# Fitting a helical minibinder to a DUF3889 domain

The binder covers a patch of β-sheet and its bordering loops on a DUF3889 domain-containing protein from Bacillales. The patch mixes hydrophobic and charged side chains, with a helical stretch of the target alongside. The binder, a 79-residue miniprotein, meets it mainly through its third helix.

Target sequence: MLGTLLFASILSLVVTPVNDQATMESSEFSFQQAIFESGAELAEEAIRACEKRFGREIQLPPQVPAVAFTHQYGRCYGTHAGLDEHLEIHYRNEFKPENDYRIELYPVENRQQLEHLSFQALELTEQTTANFYKGPLNTLQLLVFEKADWQYLITTANRASTEIGQRELTDIAQSLIHAVNRREPAYAKWGTLAVTETKRKYNMDVVDYLYMGRTKISSVLAEEKFKLWLKKGNVEFGVYVTVSYHPVTDQILSIRYEEI

Starting binder: MVEKYAPYGLEPEDFEVPEEDTEESLKKVRKFIEKLKKVLLEHEDEISDEDLVELEQIEFFFFMVYGRILKRIRERKRR

Here is the predicted structure of the unmutated complex.
Amino acid sequence: MLGTLLFASILSLVVTPVNDQATMESSEFSFQQAIFESGAELAEEAIRACEKRFGREIQLPPQVPAVAFTHQYGRCYGTHAGLDEHLEIHYRNEFKPENDYRIELYPVENRQQLEHLSFQALELTEQTTANFYKGPLNTLQLLVFEKADWQYLITTANRASTEIGQRELTDIAQSLIHAVNRREPAYAKWGTLAVTETKRKYNMDVVDYLYMGRTKISSVLAEEKFKLWLKKGNVEFGVYVTVSYHPVTDQILSIRYEEI
Amino acid sequence: MVEKYAPYGLEPEDFEVPEEDTEESLKKVRKFIEKLKKVLLEHEDEISDEDLVELEQIEFFFFMVYGRILKRIRERKRR
């Protein structure tokens, strides 16, 4: 939410009369309502809007960082607020604010210049490189690379996470470079489903979450696997949750559980 | 609201995006980025994880603003 959306949200919230709408509306604000009031859209709607704006297809990396996210949303930015037109897709976790991941796409004819940062060049393939930046607090990491018509800026503001680093961001970029021409939905939808259904099944809080990856078993069967940590009072344990679905239709087929 | 960062020396006007793509604007943005980095380094233990994430994202946003201003200045010089 907080990178480009935060700055747009900061500007919007400064002019938004939330306090004028009475304390009731402020007390009704939830994580989702704050996202909605910032002008965010469903990721699919933001992608479609930017495909229309730029007149070209948008392809997202088929992988995201293997940490828990509860929400995925986006915004197709026009020229304003100090930045050029671009798409932003933002992954967040309602319960773990450190799980914050963003993908920004700029058309290559208007690629963003970040030469003022001290990048480490990384090899994605024999013919493709990326630029990696890590901030002084290990909370901001940025990978910049290009594929086809798009410059990608992948960021995480995940403070002190050892699970999202240079290798993980590189893996994400490589997954896109090697992908065939197929839009992959972000796995956040399946992660949200896994968390929701696991909370329902066990009647427990999900206090941690690890994305274990995707397996395409056939043209009609794919699986997303998650490791969730459950807690209620003094009882805690882990569970592997596997969501099986049809990769073309996105129809859920089953959810399996393996207690640890 | 960025007002919560004022105790650390980050006034609300510091977060304003320059309207003009000038050398002066570039210096202001660089100065703010440096100030923000200093706050993050010096006050990490006093700032919540949620607010640290917010500040790092604001820093990234200004990295992008800086780059855009620099590009615009260079394009004007080539005319």
């Amino acid at each position: 939410m907080l990178g480009t959306l935060l700055f747009a949200s900061i500007l919007s919230l400064v002019v938004t009369p939330v306090n004028d709408q009475a304390t009731m509306e402020s007390s009704e604000f939830s994580f989702q309502q704050a996202i909605f009031e910032s002008g965010a859209e469903l990721a699919e709607e933001a992608i479609r809007a930017c495909e229309k704006r730029f007149g070209r297809e948008i392809q997202l990396p088929p992988q995201v960082p293997a940490v828990a996210f509860t929400h995925q949303y986006g915004r197709c930015y026009g020229t304003h607020a100090g930045l050029d037109e671009h798409l932003e897709i933002h992954y967040r976790n309602e319960f773990k604010p450190e799980n914050d991941y963003r993908i920004e796409l700029y058309p290559v004819e208007n690629r963003q210049q970040l030469e003022h940062l001290s990048f480490q060049a990384l090899e994605l393939t024999e013919q493709t490189t990326a630029n990696f930046y890590k901030g002084p607090l290990n909370t901001l990491q940025l990978l910049v690379f290009e594929k086809a018509d798009w410059q990608y800026l992948i960021t995480t503001a995940n403070r002190a996470s050892t699970e999202i680093g240079q290798r993980e961001l590189t893996d994400i970029a490589q997954s896109l470079i090697h992908a065939v021409n197929r839009r992959e939905p972000a796995y956040a939808k399946w992660g949200t489903l896994a968390v929701t259904e696991t909370k329902r099944k066990y009647n427990m809080d999900v206090v941690d979450y690890l994305y274990m990856g995707r397996t395409k078993i056939s043209s009609v069967l794919a699986e997303e696997k998650f490791k969730l940590w459950l807690k209620k009072g003094n009882v805690e344990f882990g569970v592997y949750v596997t969501v099986s679905y049809h990769p073309v239709t996105d129809q859920i087929l089953s959810i399996r559980y393996e207690e640890i | 609201m960025v007002e919560k960062y004022a105790p650390y020396g980050l006034e609300p006007e510091d977060f304003e995006v320059p309207e003009e793509d000038t050398e002066e604007s570039l210096k202001k943005v660089r100065k703010f980025i440096e100030k923000l980095k200093k706050v993050l380094l010096e006050h990490e233990d006093e700032i919540s994880d949620e607010d640290l994430v917010e500040l790092e994202q604001i820093e990234f946003f200004f990295f992008m603003v800086y780059g855009r201003i620099l590009k615009r200045i260079r394009e004007r010089k080539r005319r």

All structures and outcomes here come from computer predictions, not measurements. Each trial makes several swaps in the parent, the best binder so far. Swapped positions always belong to the binder and lie in its third helix unless noted.

## Trial 1

Swapping E to P at position 44 (second helix), Q to E at 57 and V to I at 65 makes predicted binding much weaker. E57 trades a hydrogen bond to target R102 for a salt bridge, but the binder moves and its L41 leaves target L137. Proline may disturb the second helix.

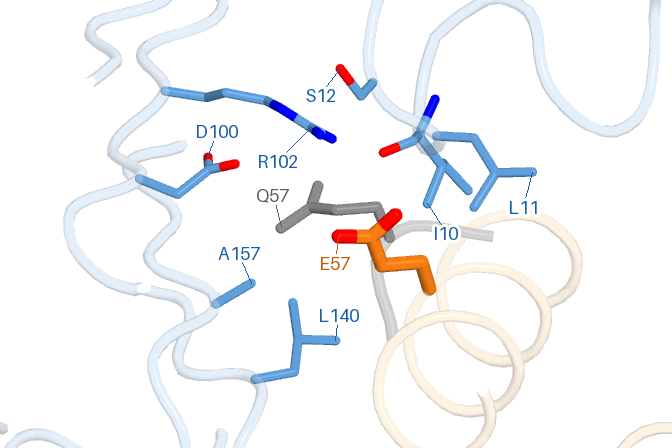
Q to E at 57 near target D100 and R102, with the old side chain gray, the new orange and target residues blue. In every panel, a dashed line is a polar contact in that particular model; the text follows the consensus of the predictions, so the two can differ.

## Trial 2

With S to D at position 48 (a loop) and Q to W at 57, predicted binding is essentially unchanged. Position 48 makes no lasting contact either way. W57 gives up the hydrogen bond to target R102 and spreads across D100, R102, L140, T155 and A157. The binder repositions, losing other contacts, and the parent stays.

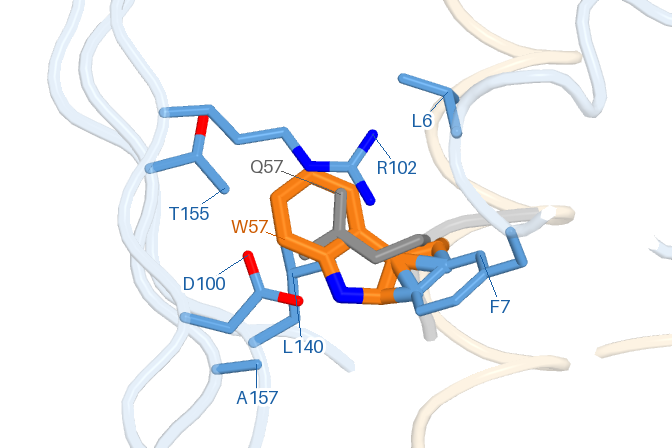
Q to W at 57 among target D100, R102, L140, T155 and A157.

## Trial 3

L to K at position 40 (second helix), Q to E at 57 and I to R at 58 weaken predicted binding sharply. In the displaced binder, E57 sits near the like charge of target D100. R58 loses isoleucine's hold on target L6 and I10, a greasy surface that probably suits a charge poorly.

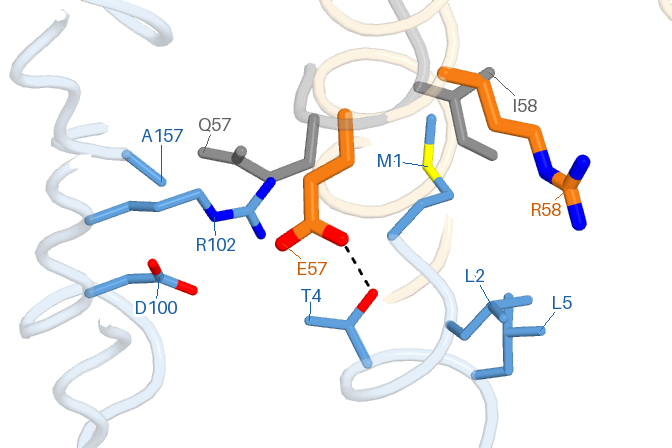
Q to E at 57 and I to R at 58, with target T4, L5 and D100.

## Trial 4

D to N at position 49, E to S at 56 and F to P at 61 give far weaker predicted binding. N49 escapes the like charge of target E98 but forfeits a salt bridge to R159. S56 hydrogen-bonds to the target backbone, while P61 only grazes target L83 and may distort the main binding helix.

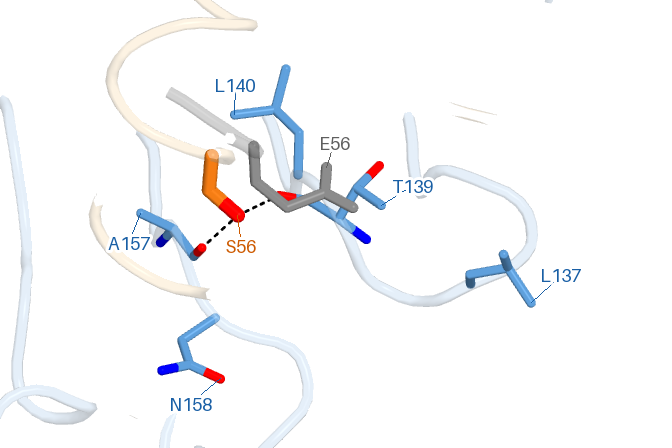
E to S at 56 beside target T139 and A157.

## Trial 5

Predicted binding is much weaker after L to F at position 40 (second helix), Q to A at 57 and F to T at 61. F40 reaches target L137, but alanine cannot hydrogen-bond to target R102, and threonine offers target L83 less surface. The two smaller side chains plausibly leave the interface underfilled.

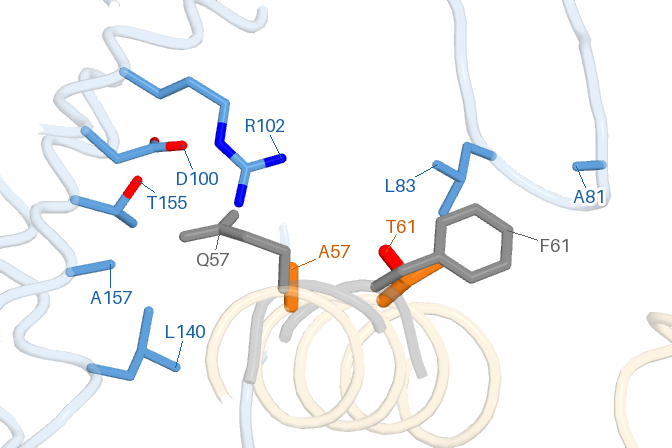
Q to A at 57 and F to T at 61, with target R102 and L83.

## Trial 6

The swaps I to L at position 58, F to Y at 63 and L to N at 70 greatly weaken predicted binding. L58 keeps target I10 but loses L6, and Y63 loses target Y133. N70 adds a hydrogen bond to target E115, yet the binder slips and sheds contacts elsewhere.

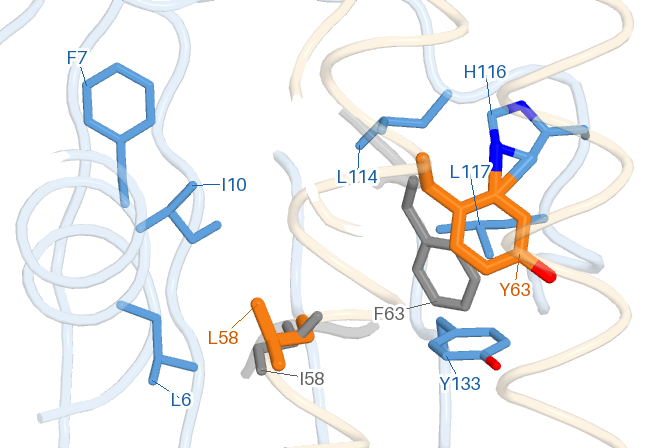
F to Y at 63 and I to L at 58, with target L6, I10, H116 and Y133.

## Trial 7

With F to L at position 61, F to V at 63 and M to N at 64, predicted binding is far weaker. No reliable placement emerges, so new contacts cannot be read. The original side chains cover target L83, L114, L117 and L153, and shrinking all three may remove too much hydrophobic surface.

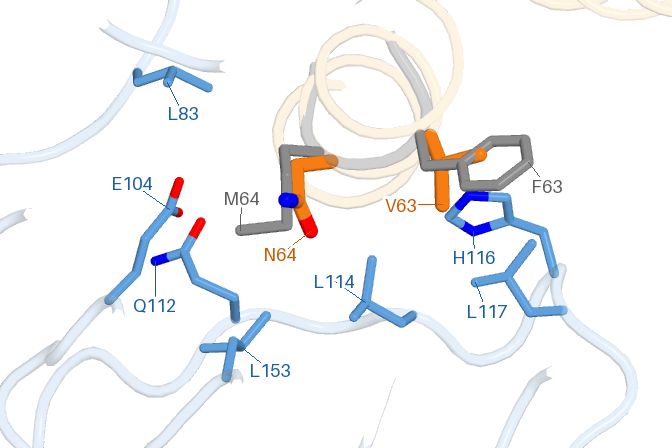
M to N at 64 and F to V at 63, overlaid on the parent's pose near target L114, L117 and L153.

## Trial 8

E to T at position 56 and Q to W at 57 make predicted binding stronger. T56 rests against target L140 and A157. W57 lies across target R102 and T155 through A157, and hydrogen-bonds to D100, using both its broad ring and its NH group. Tryptophan brought no net gain in trial 2, so its value seems to depend on the accompanying swap. Both changes enter the parent.

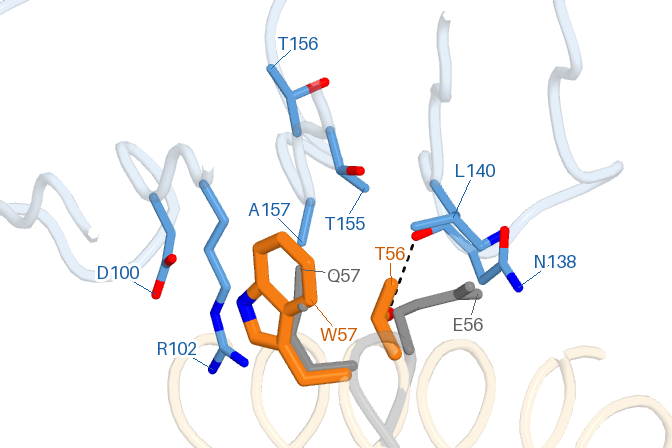
Q to W at 57 and E to T at 56, with target D100, R102, L140 and A157.

## Trial 9

L to Q at position 41 (second helix), R to F at 68 and K to A at 71 leave predicted binding much weaker. Q41 loosens the contact with target L137. Both salt bridges from 68 and 71 to target D84 disappear, along with their hydrogen bonds to nearby loops. These combined losses may explain the drop.

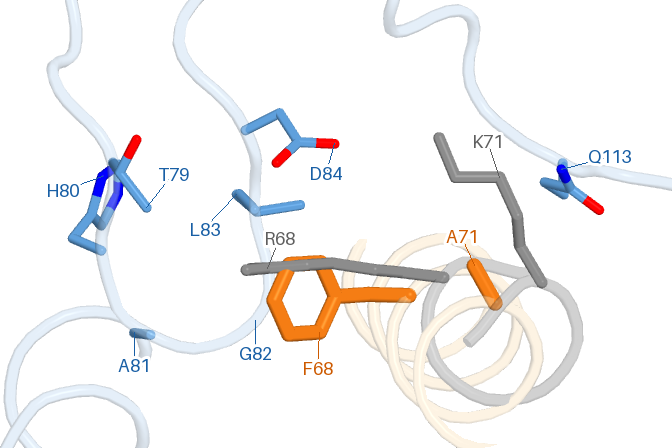
R to F at 68 and K to A at 71, with target L83, D84 and Q113.

## Trial 10

Predicted binding weakens with R to Y at position 68, L to Y at 70 and R to S at 74. Y68 still covers target G82 through D84 but cannot form a salt bridge. Positions 70 and 74 both let go of target E115, leaving two acidic groups with less support.

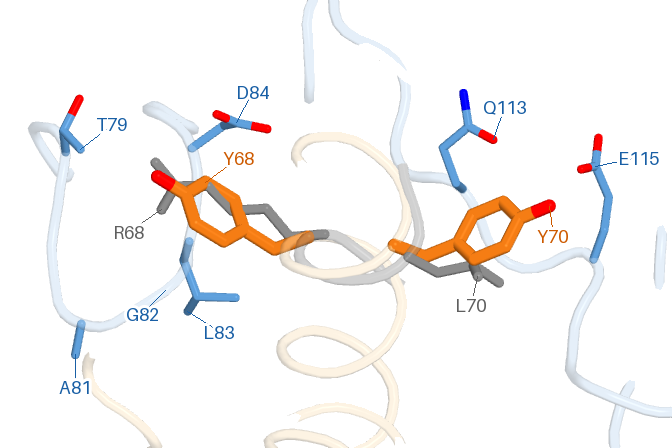
R to Y at 68 and L to Y at 70, with target D84, Q113 and E115.

## Trial 11

E to R at position 54, I to K at 58 and R to D at 68 yield weaker predicted binding. R54 and K58 find no stable partners, and isoleucine's contact with target F7 and L11 is lost. D68 hydrogen-bonds to target Q112 but puts a negative charge beside D84, a likely cost.

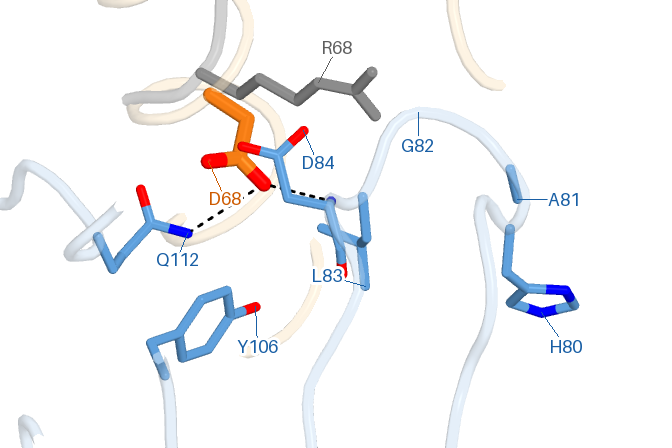
R to D at 68 beside target D84 and Q112.

## Trial 12

After T to Y at position 56, F to Q at 60 and G to S at 67, predicted binding is weaker. All three gain hydrogen bonds: Y56 to target D100, Q60 to E104 and T155, and S67 to Q112. However, position 60 loses target L142 and L153 and the binder shifts, suggesting that these bonds do not replace the ring's hydrophobic fit.

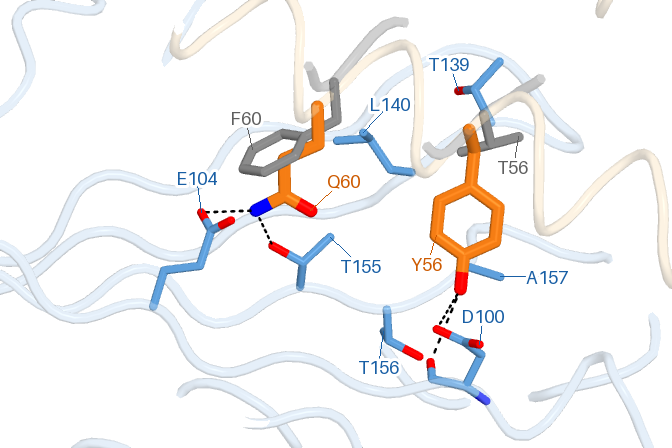
F to Q at 60 and T to Y at 56, with target D100, E104, L140 and T155.

## Trial 13

F to Q at position 63, M to K at 64 and K to Y at 71 strengthen predicted binding. Q63 keeps the backbone hydrogen bond to target H116 and adds another. K64 exchanges hydrophobic contacts for a salt bridge to target E104 and a hydrogen bond to Y106. Y71 stays against target Q113 but drops the D84 bridge. The new polar pairings may outweigh the losses, and all three swaps are carried forward.

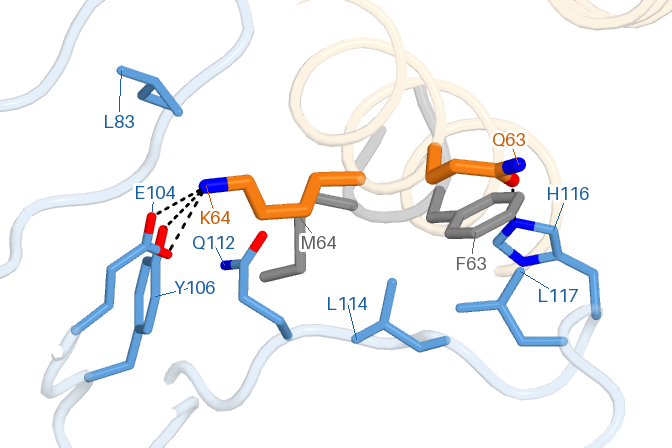
M to K at 64 and F to Q at 63, with target E104, Y106 and H116.

## Trial 14

F to R at position 32 (second helix), W to E at 57 and V to I at 65 leave predicted binding about level. Position 32 stays off the interface. E57 bridges to target R102 despite nearby D100, and I65 reaches target G82 and L83, perhaps offsetting the lost ring. Glutamate at 57 alone therefore may not explain trials 1 and 3. The parent stays.

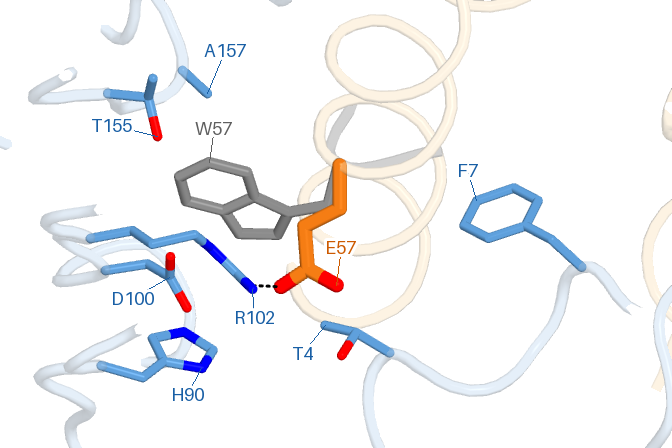
W to E at 57 near target D100 and R102.

## Trial 15

Predicted binding is stronger with M to G at position 1 (the N-terminus), E to F at 59 and I to V at 73. G1 and V73 make no persistent contact. F59 settles against target P136 and L140, which glutamate did not engage, and binder L40 and L41 also reach P136. This hydrophobic cluster is the likeliest cause, though untested alone. All three swaps join the parent.

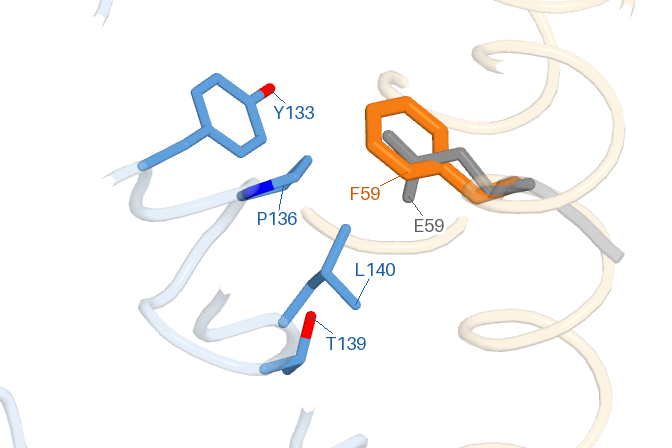
E to F at 59 beside target P136 and L140.

## Trial 16

F to Y at position 60, R to Y at 68 and Y to F at 71 make no clear difference to predicted binding. Y60 retains target L140 and L142 while hydrogen-bonding to E104 and T155, possibly compensating for the lost bridge from 68 to target D84. F71 still meets target Q113. The parent is retained.

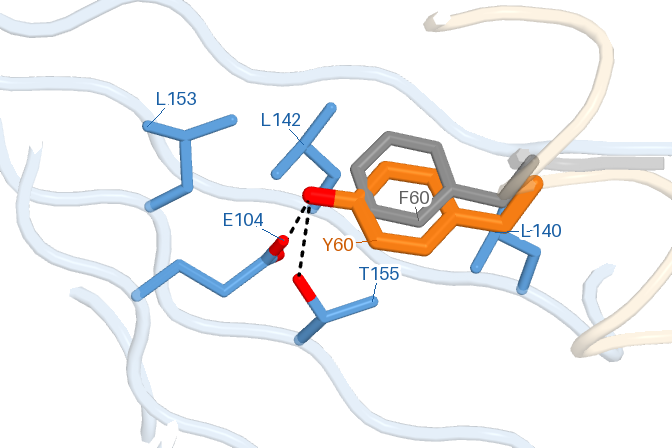
F to Y at 60 among target E104, L140, L142 and T155.

## Trial 17

With F to K at position 15 (a loop), V to Y at 53 and K to Q at 64, predicted binding weakens. K15 only brushes target L11. Y53 hydrogen-bonds to target H90 and D100, but the binder moves. Q64 keeps a hydrogen bond to target E104 without the charge pairing. Either the added bulk or the lost charge could be responsible.

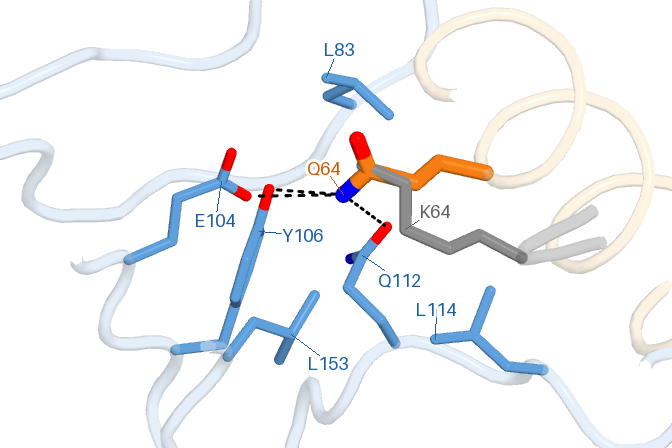
K to Q at 64 near target E104, Y106 and Q112.

## What the target wants

The best design comes from trial 15 and carries G1, T56, W57, F59, Q63, K64, Y71 and V73. Its predicted binding is much stronger than the starting binder's, and its interface is modelled with confidence.

Final binder: GVEKYAPYGLEPEDFEVPEEDTEESLKKVRKFIEKLKKVLLEHEDEISDEDLVELTWIFFFFQKVYGRILYRVRERKRR

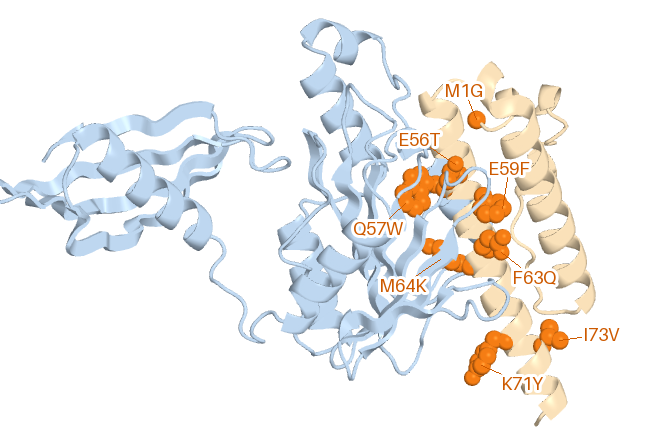
The final complex, with the target pale blue, the binder pale orange and side chains that differ from the start as orange spheres.

Because swaps came in groups, preferences at single positions remain inferences. The predictions favor a hydrophobic center on the binder's third helix: F59 against target P136 and L140, an aromatic ring at 60 over L140 and L142, and I58 and F61 toward F7, L6 and L83. Beside these, compact T56 paired with broad W57 suits the surface around target D100, R102 and A157. Binder L41 extends the cluster to target L137.

Farther along the helix, they favor matched polar partners: Q63 for target H116, K64 for E104, and arginines at 68, 72 and 74 for D84 and E115, although R68 can be replaced in at least one combination.

They disfavor combinations that put proline in a helix, a charge at 58, a smaller residue at 61 or an acid beside target D84, and those that add hydrogen bonds at the expense of the ring at 60.